The target was translation initiation factor 6 from the TACK group.

Target sequence: MIERITIYGSSSIGVFCLATDSYVILPPDVADKTLKVIEEVLGVPVVQTRIGGSVLIGALAIGNDNGVLLPYYASDEELSFLKSTLQVNVSTLPSKKTALGNVILANDHAAVTHPGLESKAKRIIEDVLGVEVVDAQIAGLPIVGAAAVITNKGGLVHPLVSEEELKNISDIFKVNVDVGTVNAGFPFVGIGIVANSRGALVGSATTGPELAHIERALGLLEGPP

Starting binder sequence: MDELAKLVKELFSKSKDKAKKILKENGIPTSMLKYFEKNDDAAVSMFVSFGYTEEELKKILEE

Computed backbone of the complex, before any changes:
């Protein structure tokens, strides 16, 4: 299932949302109609909060079905709320790179990070998300999480990614991946897409051809596993 | 984070040459600037990833 939405009037919906096969984290003050579409499409509980007082949930937080990582400056209230509400590991990451959703790309099989991420931080990612951090490139772009969307069923990556890199990314994350755009040619697809194995939400500027391609790349046209 | 968002928007609207330099320093092809010029939230998200503080961006804009 794939649908077009906006959040705060923006087509860059991936900036504001973190989705897994277990939960969705959204900021406050999302319209009730939009909340219902998100719940229906992704088929998982929605939790609303700020991170470090910010609404940029998708940029600042990263997670999978094993856990969620928050930037070091997340408040004790935010951390406590997520721990009590989500049934997964919740921890802060002591990295100077605080846009965790943009600098880390993860599913339940693997994670790939910004090349400058500290070694201590990589070990914490492995512990909290329950996956190996694998050395790999997404077209040499450091903001790997912004450059891609990867679920446990499929993936879409920045068009600069080569066919050789596609095969490597597919092997790392254990899903088929393809290149594409969102929001009428925007290449940083992680910024415009919020997805899990059940469905995807795309920014409202996304064209019909893009929407069809995203649905295919994320494995949302396939029958039961 | 609202103040950081305002500074990023100002940078893209008033100082394209500085924005290009920052993209290059952070491993983003400068040809990508066009994708962020009319997408304030995407631009903010990308610059948050670069790790600039509000003070650092204020200093860059004052130059």
């Amino acid at each position: 299932m794939i649908e077009r939405i906006t959040i705060y009037g923006s087509s860059s919906i991936g900036v504001f949302c973190l989705a897994t096969d277990s939960y969705v984290i959204l900021p406050p003050d999302v319209a009730d109609k939009t909340l219902k579409v998100i719940e229906e499409v992704l088929g998982v509980p929605v939790v609303q909060t700020r991170i470090g007082g910010s609404v940029l949930i998708g940029a600042l937080a990263i997670g999978n079905d094993n856990g969620v990582l928050l930037p070091y400056y997340a408040s004790d209230e935010e951390l406590s709320f997520l721990k009590s509400t989500l049934q997964v590991n919740v921890s802060t990451l002591p990295s100077k790179k605080t846009a965790l959703g943009n600098v880390i790309l993860a599913n339940d099989h693997a994670a790939v990070t910004h090349p400058g991420l500290e070694s201590k931080a990589k070990r914490i990612i492995e512990d909290v998300l329950g996956v190996e951090v694998v050395d790999a490139q997404i077209a040499g772009l450091p903001i790997v999480g912004a450059a891609a969307v990867i679920t446990n069923k499929g993936g879409l990556v920045h068009p600069l990614v080569s066919e050789e890199e596609l095969k490597n990314i597919s092997d790392i994350f254990k899903v088929n991946v393809d290149v594409g755009t969102v929001n009428a040619g925007f290449p940083f697809v992680g910024i415009g897409i919020v997805a899990n194995s059940r469905g995807a939400l795309v920014g409202s500027a996304t064209t019909g051809p893009e929407l069809a391609h995203i649905e295919r790349a994320l494995g949302l046209l396939e029958g039961p596993p | 984070m609202d103040e950081l968002a305002k500074l990023v928007k100002e940078l893209f609207s008033k100082s394209k040459d500085k924005a290009k330099k920052i993209l290059k320093e952070n491993g983003i092809p400068t040809s990508m600037l066009k994708y962020f010029e009319k997408n304030d939230d995407a631009a903010v998200s990308m610059f948050v990833s670069f790790g600039y503080t509000e003070e650092e961006l204020k200093k860059i804009l004052e130059e």

All structures and effects on binding were computed, with no laboratory measurement.

The variant Gly27→Leu/Phe36→Val/Ala42→Tyr was expected to reduce affinity greatly. In the parent sequence, loop residue Gly27 grazed target Gly140 to Pro142, Phe36 in helix 3 lay against target Phe186 and Phe188, and Ala42 in helix 4 met target Phe186 and Ile191. No reliable complex emerged, but shrinking an aromatic contact while crowding an alanine site plausibly spoiled the hydrophobic fit.

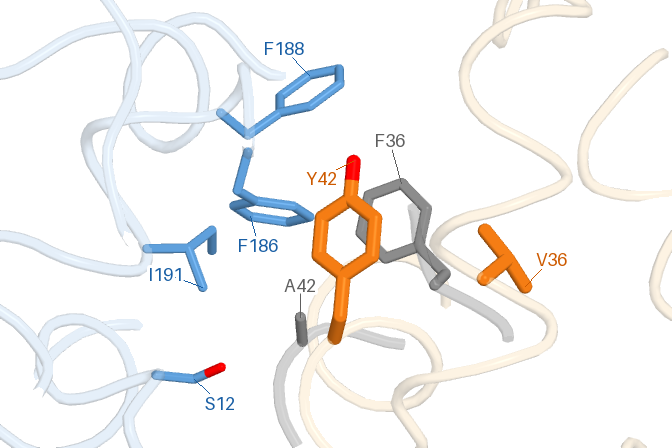
Ala42→Tyr and Phe36→Val near target Phe186, Phe188 and Ile191, with old side chains gray, new ones orange and target residues blue. Each close-up shows one of several predicted models, with close polar atoms joined by dashes; a bond that most other predictions lack is treated as absent in the text.

Tyr35→Phe/Ala42→His/Ser49→His was also expected to reduce affinity sharply, and its placement was uncertain. In the parent, Tyr35 of helix 3 rested on target Phe186 and Pro187, and Ser49 of helix 4 hydrogen-bonded to target Asn102. Phenylalanine preserved the ring at 35, so the histidines, each replacing a small residue, were the likelier culprits.

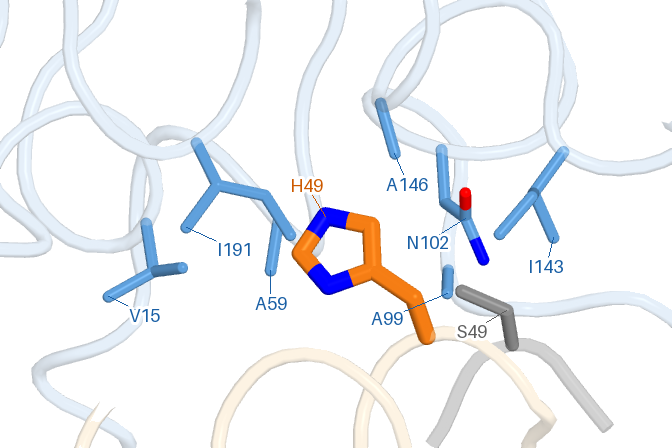
Ser49→His among target Ala99, Asn102 and Ile143.

A large loss of affinity was expected from Met32→Leu/Tyr35→Asp/Phe36→Leu, all in helix 3. Met32 had reached target His158, Leu160 and Phe188, whereas leucine reached only Phe188. Asp35 and Leu36 both retained target Phe186 but lost Pro187 and Phe188, respectively. Binder Met46 picked up Phe188, yet the shorter side chains apparently covered this largely nonpolar surface too thinly.

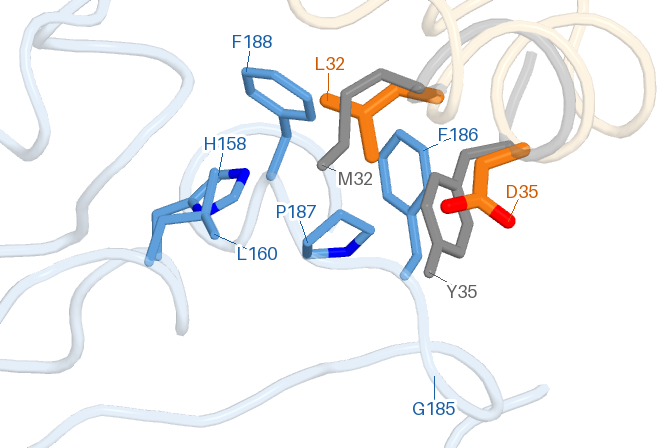
Met32→Leu and Tyr35→Asp beside target His158, Leu160 and Phe186 to Phe188.

Gly27→Tyr/Met32→Tyr/Ala42→Tyr was expected to reduce affinity severely. Tyr27 only brushed target Pro142, and Tyr32 kept target Phe188 but exchanged His158 and Leu160 for Leu141. Tyr42 lost the alanine's contacts with target Phe186 and Ile191 and merely skimmed Ser12. Although binder Val48 gained target Ala99, the unchanged Phe36 lost its aromatic partners, suggesting that the added bulk had shifted the binder.

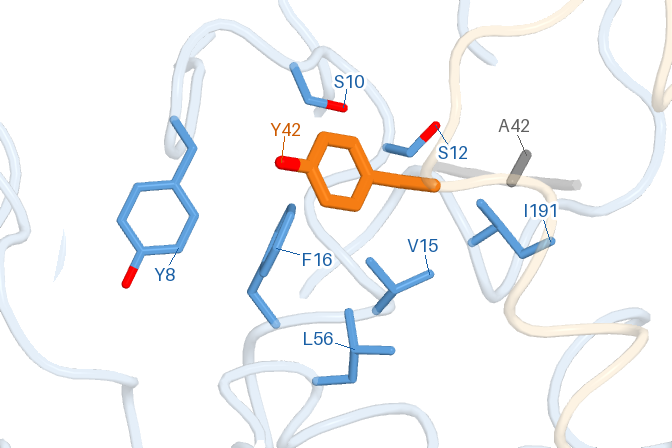
Ala42→Tyr with target Ser10, Ser12, Phe16 and Ile191.

Within helix 4, Ala42→Val/Val48→Ala/Ser49→Met was expected to reduce affinity drastically. Val48 had only lightly touched target Leu56, Leu60 and Ala99. The variant could not be placed reliably, but methionine lacked the hydroxyl with which Ser49 could bond to target Asn102, and even valine may have been too large at 42.

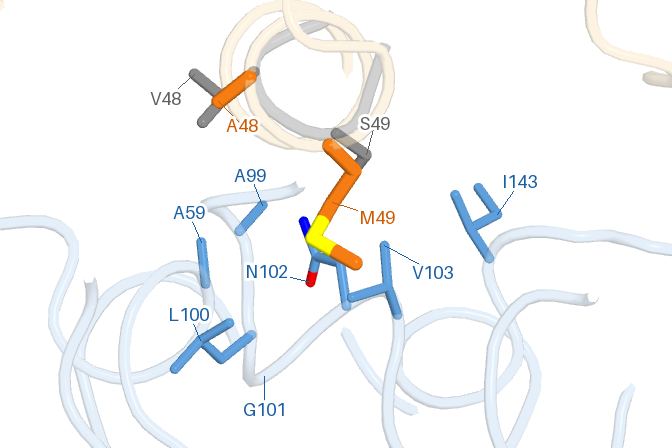
Ser49→Met and Val48→Ala laid onto the parent's pose, near target Ala99, Asn102 and Ile143.

Tyr35→Phe/Phe36→Met/Asn39→Glu was expected to reduce affinity, though less severely. Phe35 retained target Phe186 and Pro187 and added Gly185, while loop residue Glu39 preserved the asparagine's hydrogen bond to target Ser12. Met36, however, made no lasting contact. Binder Ile28 and Met46 gained target Phe188, and Met32 traded target His158 for Pro187. The missing ring at 36 was the most evident deficit.

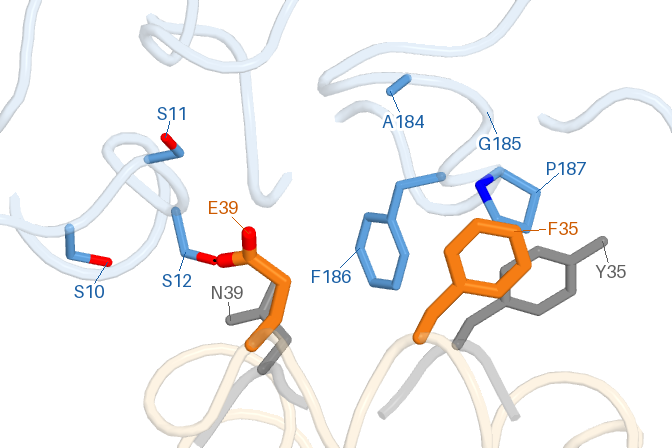
Tyr35→Phe and Asn39→Glu beside target Ser12, Gly185, Phe186 and Pro187.

For Asn26→Met/Ala42→Asn/Val48→Ala, affinity was expected to fall steeply, and no dependable binding mode was found. Asn26, in helix 2, had been at the fringe near target Pro142, and Val48 was similarly peripheral. Suspicion therefore fell on Asn42, which brought a larger, polar group to a site facing nonpolar target Phe186 and Ile191.

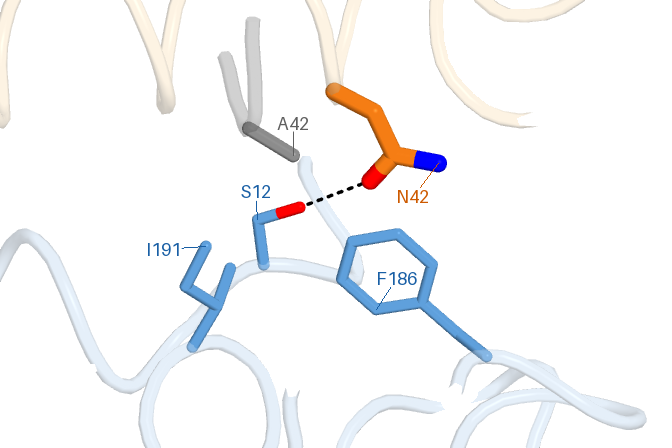
Ala42→Asn with target Ser12, Phe186 and Ile191.

Gly27→Leu/Ala42→Glu/Ser49→Arg was expected to reduce affinity greatly and likewise left the complex unresolved. Long, charged side chains replaced both the alanine against target Phe186 and Ile191 and the serine bonded to target Asn102. Burying a charge costs hydration energy, which may have compounded any crowding.

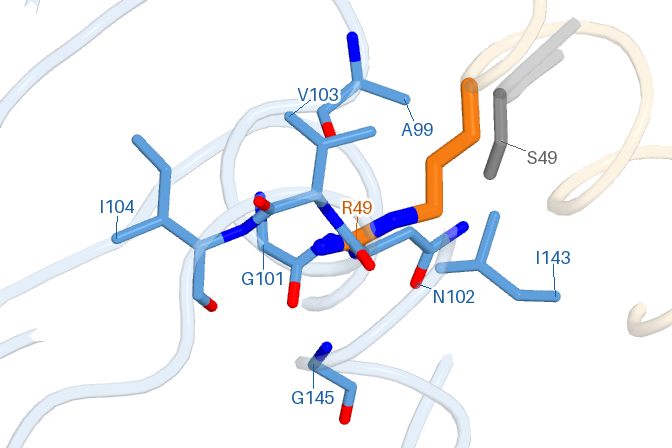
Ser49→Arg laid onto the parent's pose, near target Ala99, Asn102 and Ile143.

A steep reduction in affinity was expected for Met32→Ile/Phe36→Tyr/Ser49→Pro. With no trustworthy pose, the cause remained open. Isoleucine lacked methionine's reach toward target His158 and Leu160, and tyrosine added a hydroxyl near target Phe186 and Phe188. Proline removed the serine hydroxyl facing target Asn102 and could also have distorted helix 4.

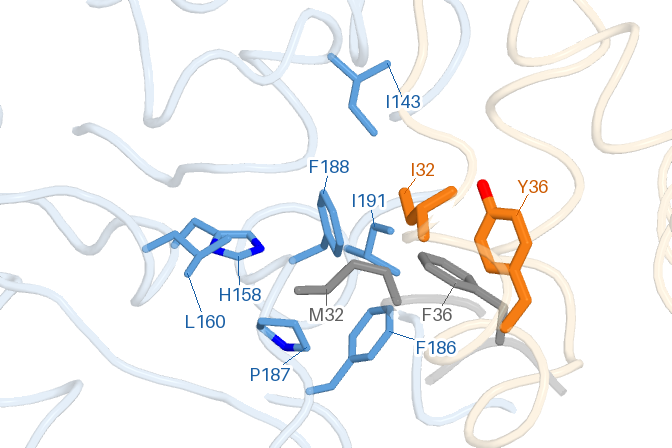
Met32→Ile and Phe36→Tyr near target His158, Leu160, Phe186 and Phe188.

Ile28→Met/Thr30→Val/Met46→Phe was expected to reduce affinity substantially. Loop residue 28 kept target Ile143 and added Pro142 and Phe188, while position 30 in helix 3 made no steady contact either way. In helix 4, Met46 had just grazed target Asn102 and Ile143, but Phe46 pressed against Ile143, Phe186, Phe188 and Ile191. Meanwhile, binder Phe36 lost both target phenylalanines and Met32 lost target His158. The new contacts seemed to displace established ones.

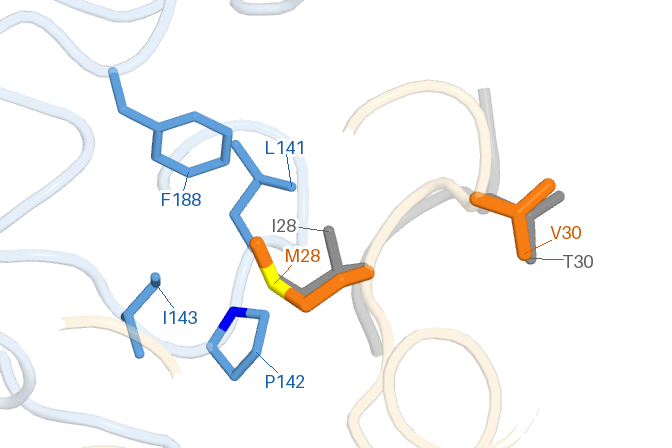
Ile28→Met and Thr30→Val with target Leu141, Pro142, Ile143 and Phe188.

Asn39→Gly/Asp41→Ala/Thr53→Asp was expected to enhance affinity, and it became the parent sequence. Gly39 gave up the hydrogen bond to target Ser12. Ala41, in helix 4, gave up the aspartate's bond to target Ser10 but stayed against target Phe16. Loop position 53 had no steady contact before or after. Binder Pro29 gained target Leu141, while Ile28 lost target Ile143 and Phe36 lost target Phe186. The contacts did not readily explain the gain, although removing a charge beside an aromatic ring may have helped.

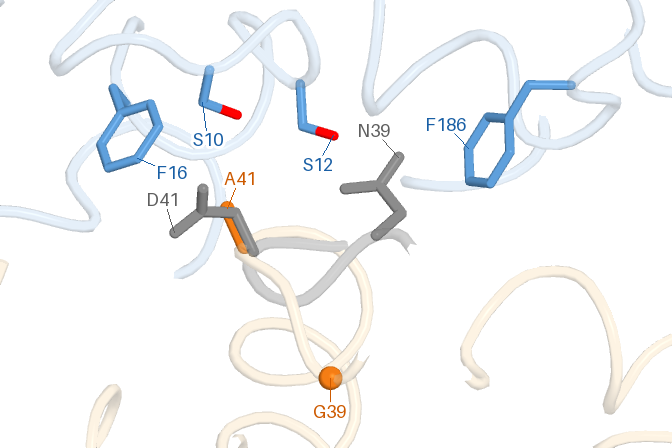
Asp41→Ala and Asn39→Gly near target Ser10, Ser12 and Phe16.

On this background, Lys16→Arg/Leu23→Phe/Ile60→Val was expected to enhance affinity further and was carried forward as the parent sequence. Binder positions 16 and 23 in helix 2 and 60 in helix 5 had no lasting target contact in either form. Nevertheless, Ile28 recovered target Ile143 and Phe36 recovered target Phe186, while Pro29 released target Leu141. The benefit was presumably indirect, perhaps arising from how the binder's helices fitted together.

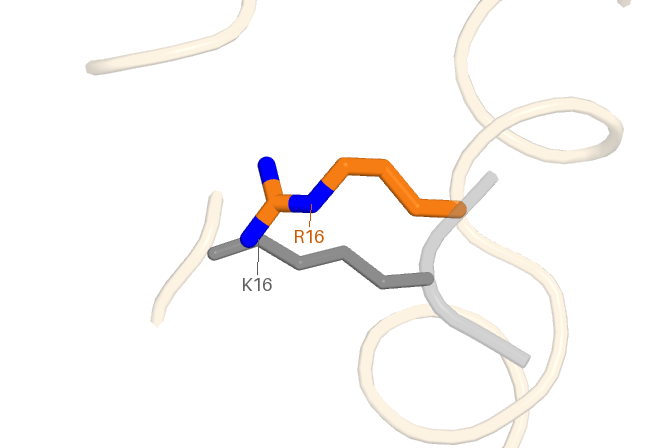
Lys16→Arg in the binder, with no target residue close enough to be drawn.

Lys24→Arg/Met46→Val/Glu62→Lys was expected to leave affinity essentially unchanged, so the parent sequence was retained. Positions 24 and 62, in helices 2 and 5, had no steady target contact. Met46 by now lay against target Ile143, and valine preserved that contact, although binder Met32 lost one with target Leu141. A smaller aliphatic residue apparently sufficed at 46.

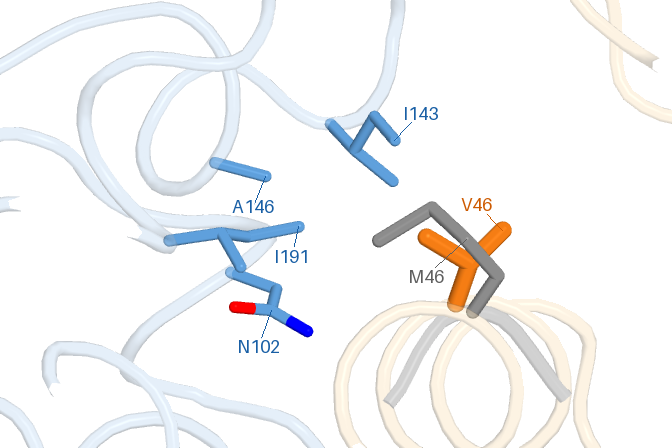
Met46→Val beside target Asn102, Ile143, Ala146 and Ile191.

A reduction in affinity was expected from Met32→His/Ala41→Asn/Ala42→Ser. His32 kept target His158, Leu160 and Phe188 and formed a hydrogen bond to His158, but lost Leu141. Asn41 remained on target Phe16, which binder Met1 no longer touched, and Ser42 held target Phe186 without Ile191. The added hydrogen bond apparently did not repay the loss of nonpolar contact.

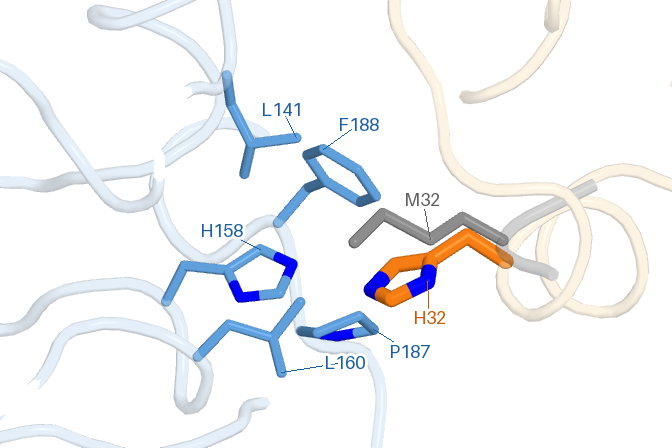
Met32→His among target Leu141, His158, Leu160 and Phe188.

Phe36→Leu/Ala42→Ile/Ser49→Glu was expected to reduce affinity sharply, and no credible complex was obtained. It removed the ring that met target Phe186 and Phe188 and replaced the serine bonded to target Asn102 with a longer, charged residue. Isoleucine matched the nonpolar character of site 42 but, like valine earlier, may have exceeded the available space.

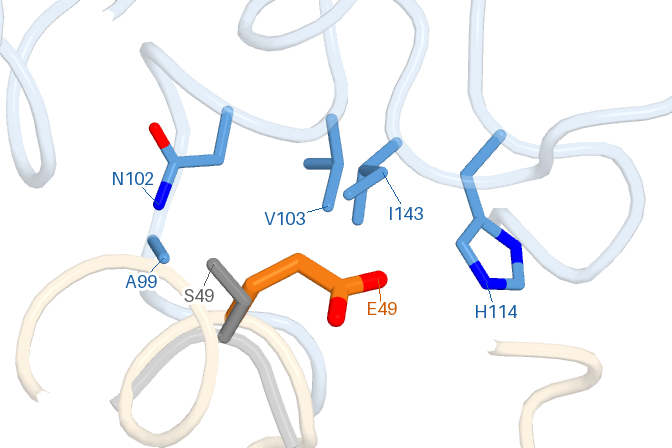
Ser49→Glu near target Asn102, His114 and Ile143.

With Ala41→Glu/Val48→Phe/Ser49→Gln, a large drop in affinity was expected. Glu41 kept target Phe16 and restored a hydrogen bond to target Ser10, and Phe48 made firmer contact than valine with target Leu56 and Leu60. Gln49 lay against target Asn102, Val103 and Ile143, but hydrogen-bonded to His114 instead of Asn102. Binder Ala42 lost target Phe186, and Met1 lost target Phe16. The larger residues may have pushed helix 4 out of its close fit.

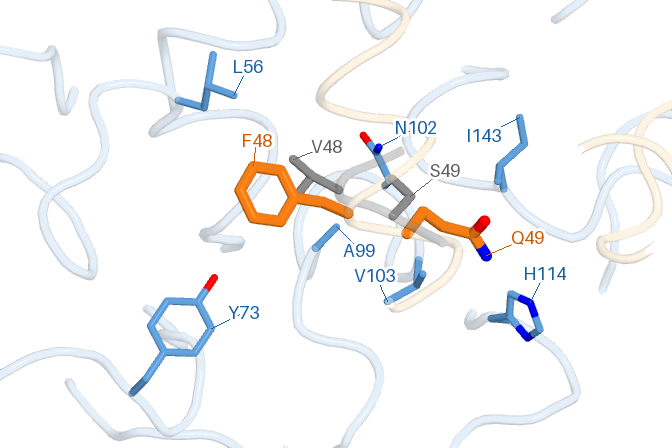
Ser49→Gln and Val48→Phe with target Leu56, Asn102, Val103, His114 and Ile143.

Gly27→Ile/Met32→Glu/Phe36→Met was expected to reduce affinity greatly. Ile27 settled against target Pro142, but Glu32 retained only target Phe188, losing Leu141, His158 and Leu160, and Met36 retained only target Phe186. Binder Ile28 and Met46 gained target Phe188, while Ala42 lost target Ile191. As before, these neighbors seemed unable to compensate for diminished packing by helix 3.

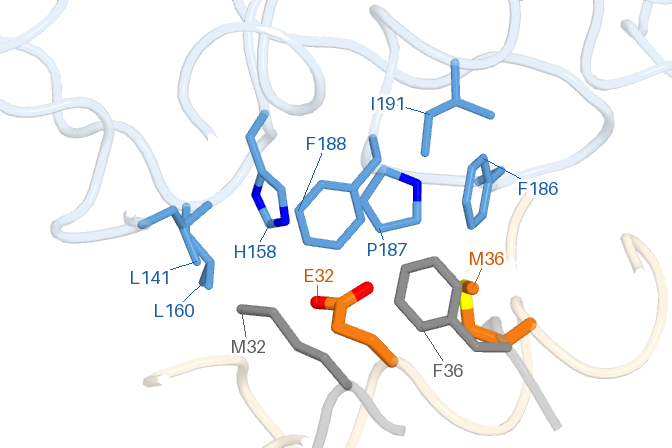
Met32→Glu and Phe36→Met near target His158, Leu160, Phe186 and Phe188.

The best design overall combined Asn39→Gly/Asp41→Ala/Thr53→Asp with Lys16→Arg/Leu23→Phe/Ile60→Val. Its interface was modelled with confidence, and its affinity was expected to be much higher than that of the starting binder.

Final binder sequence: MDELAKLVKELFSKSRDKAKKIFKENGIPTSMLKYFEKGDAAAVSMFVSFGYDEEELKKVLEE

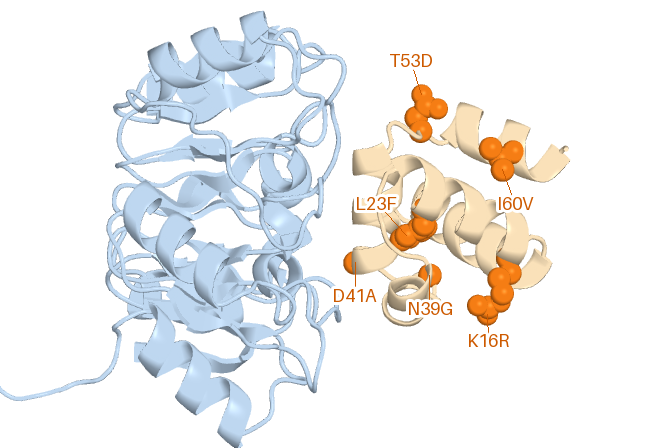
The final complex, with the target pale blue, the binder pale orange and side chains that differ from the start as orange spheres.

Because substitutions were always made in groups, the preferences at individual positions remained inferences. The predictions favored a binder that covered the target's Phe186 to Phe188 loop with hydrophobic side chains from helix 3: an aromatic ring at 35, phenylalanine at 36, and a long, flexible methionine at 32 that also reached target Leu141, His158 and Leu160. Binder Ile28 extended this surface onto target Pro142 and Ile143, and Met1 covered target Phe16, Val55 and Leu56.

Along helix 4, the predictions favored mostly small residues: alanine at 41 against target Phe16, alanine at 42 against target Phe186 and Ile191, and serines at 45 and 49 hydrogen-bonded to target Asn102. Ser45, which also touched target Val15, was never varied. Position 46 accepted methionine or valine against target Ile143, and the hydrogen bonds to target Ser10 and Ser12 appeared dispensable. The predictions disfavored variants that enlarged positions 27, 42 or 49, replaced Met32 or Phe36, or put an aromatic ring at 46 or 48, even when the new side chain made additional contacts.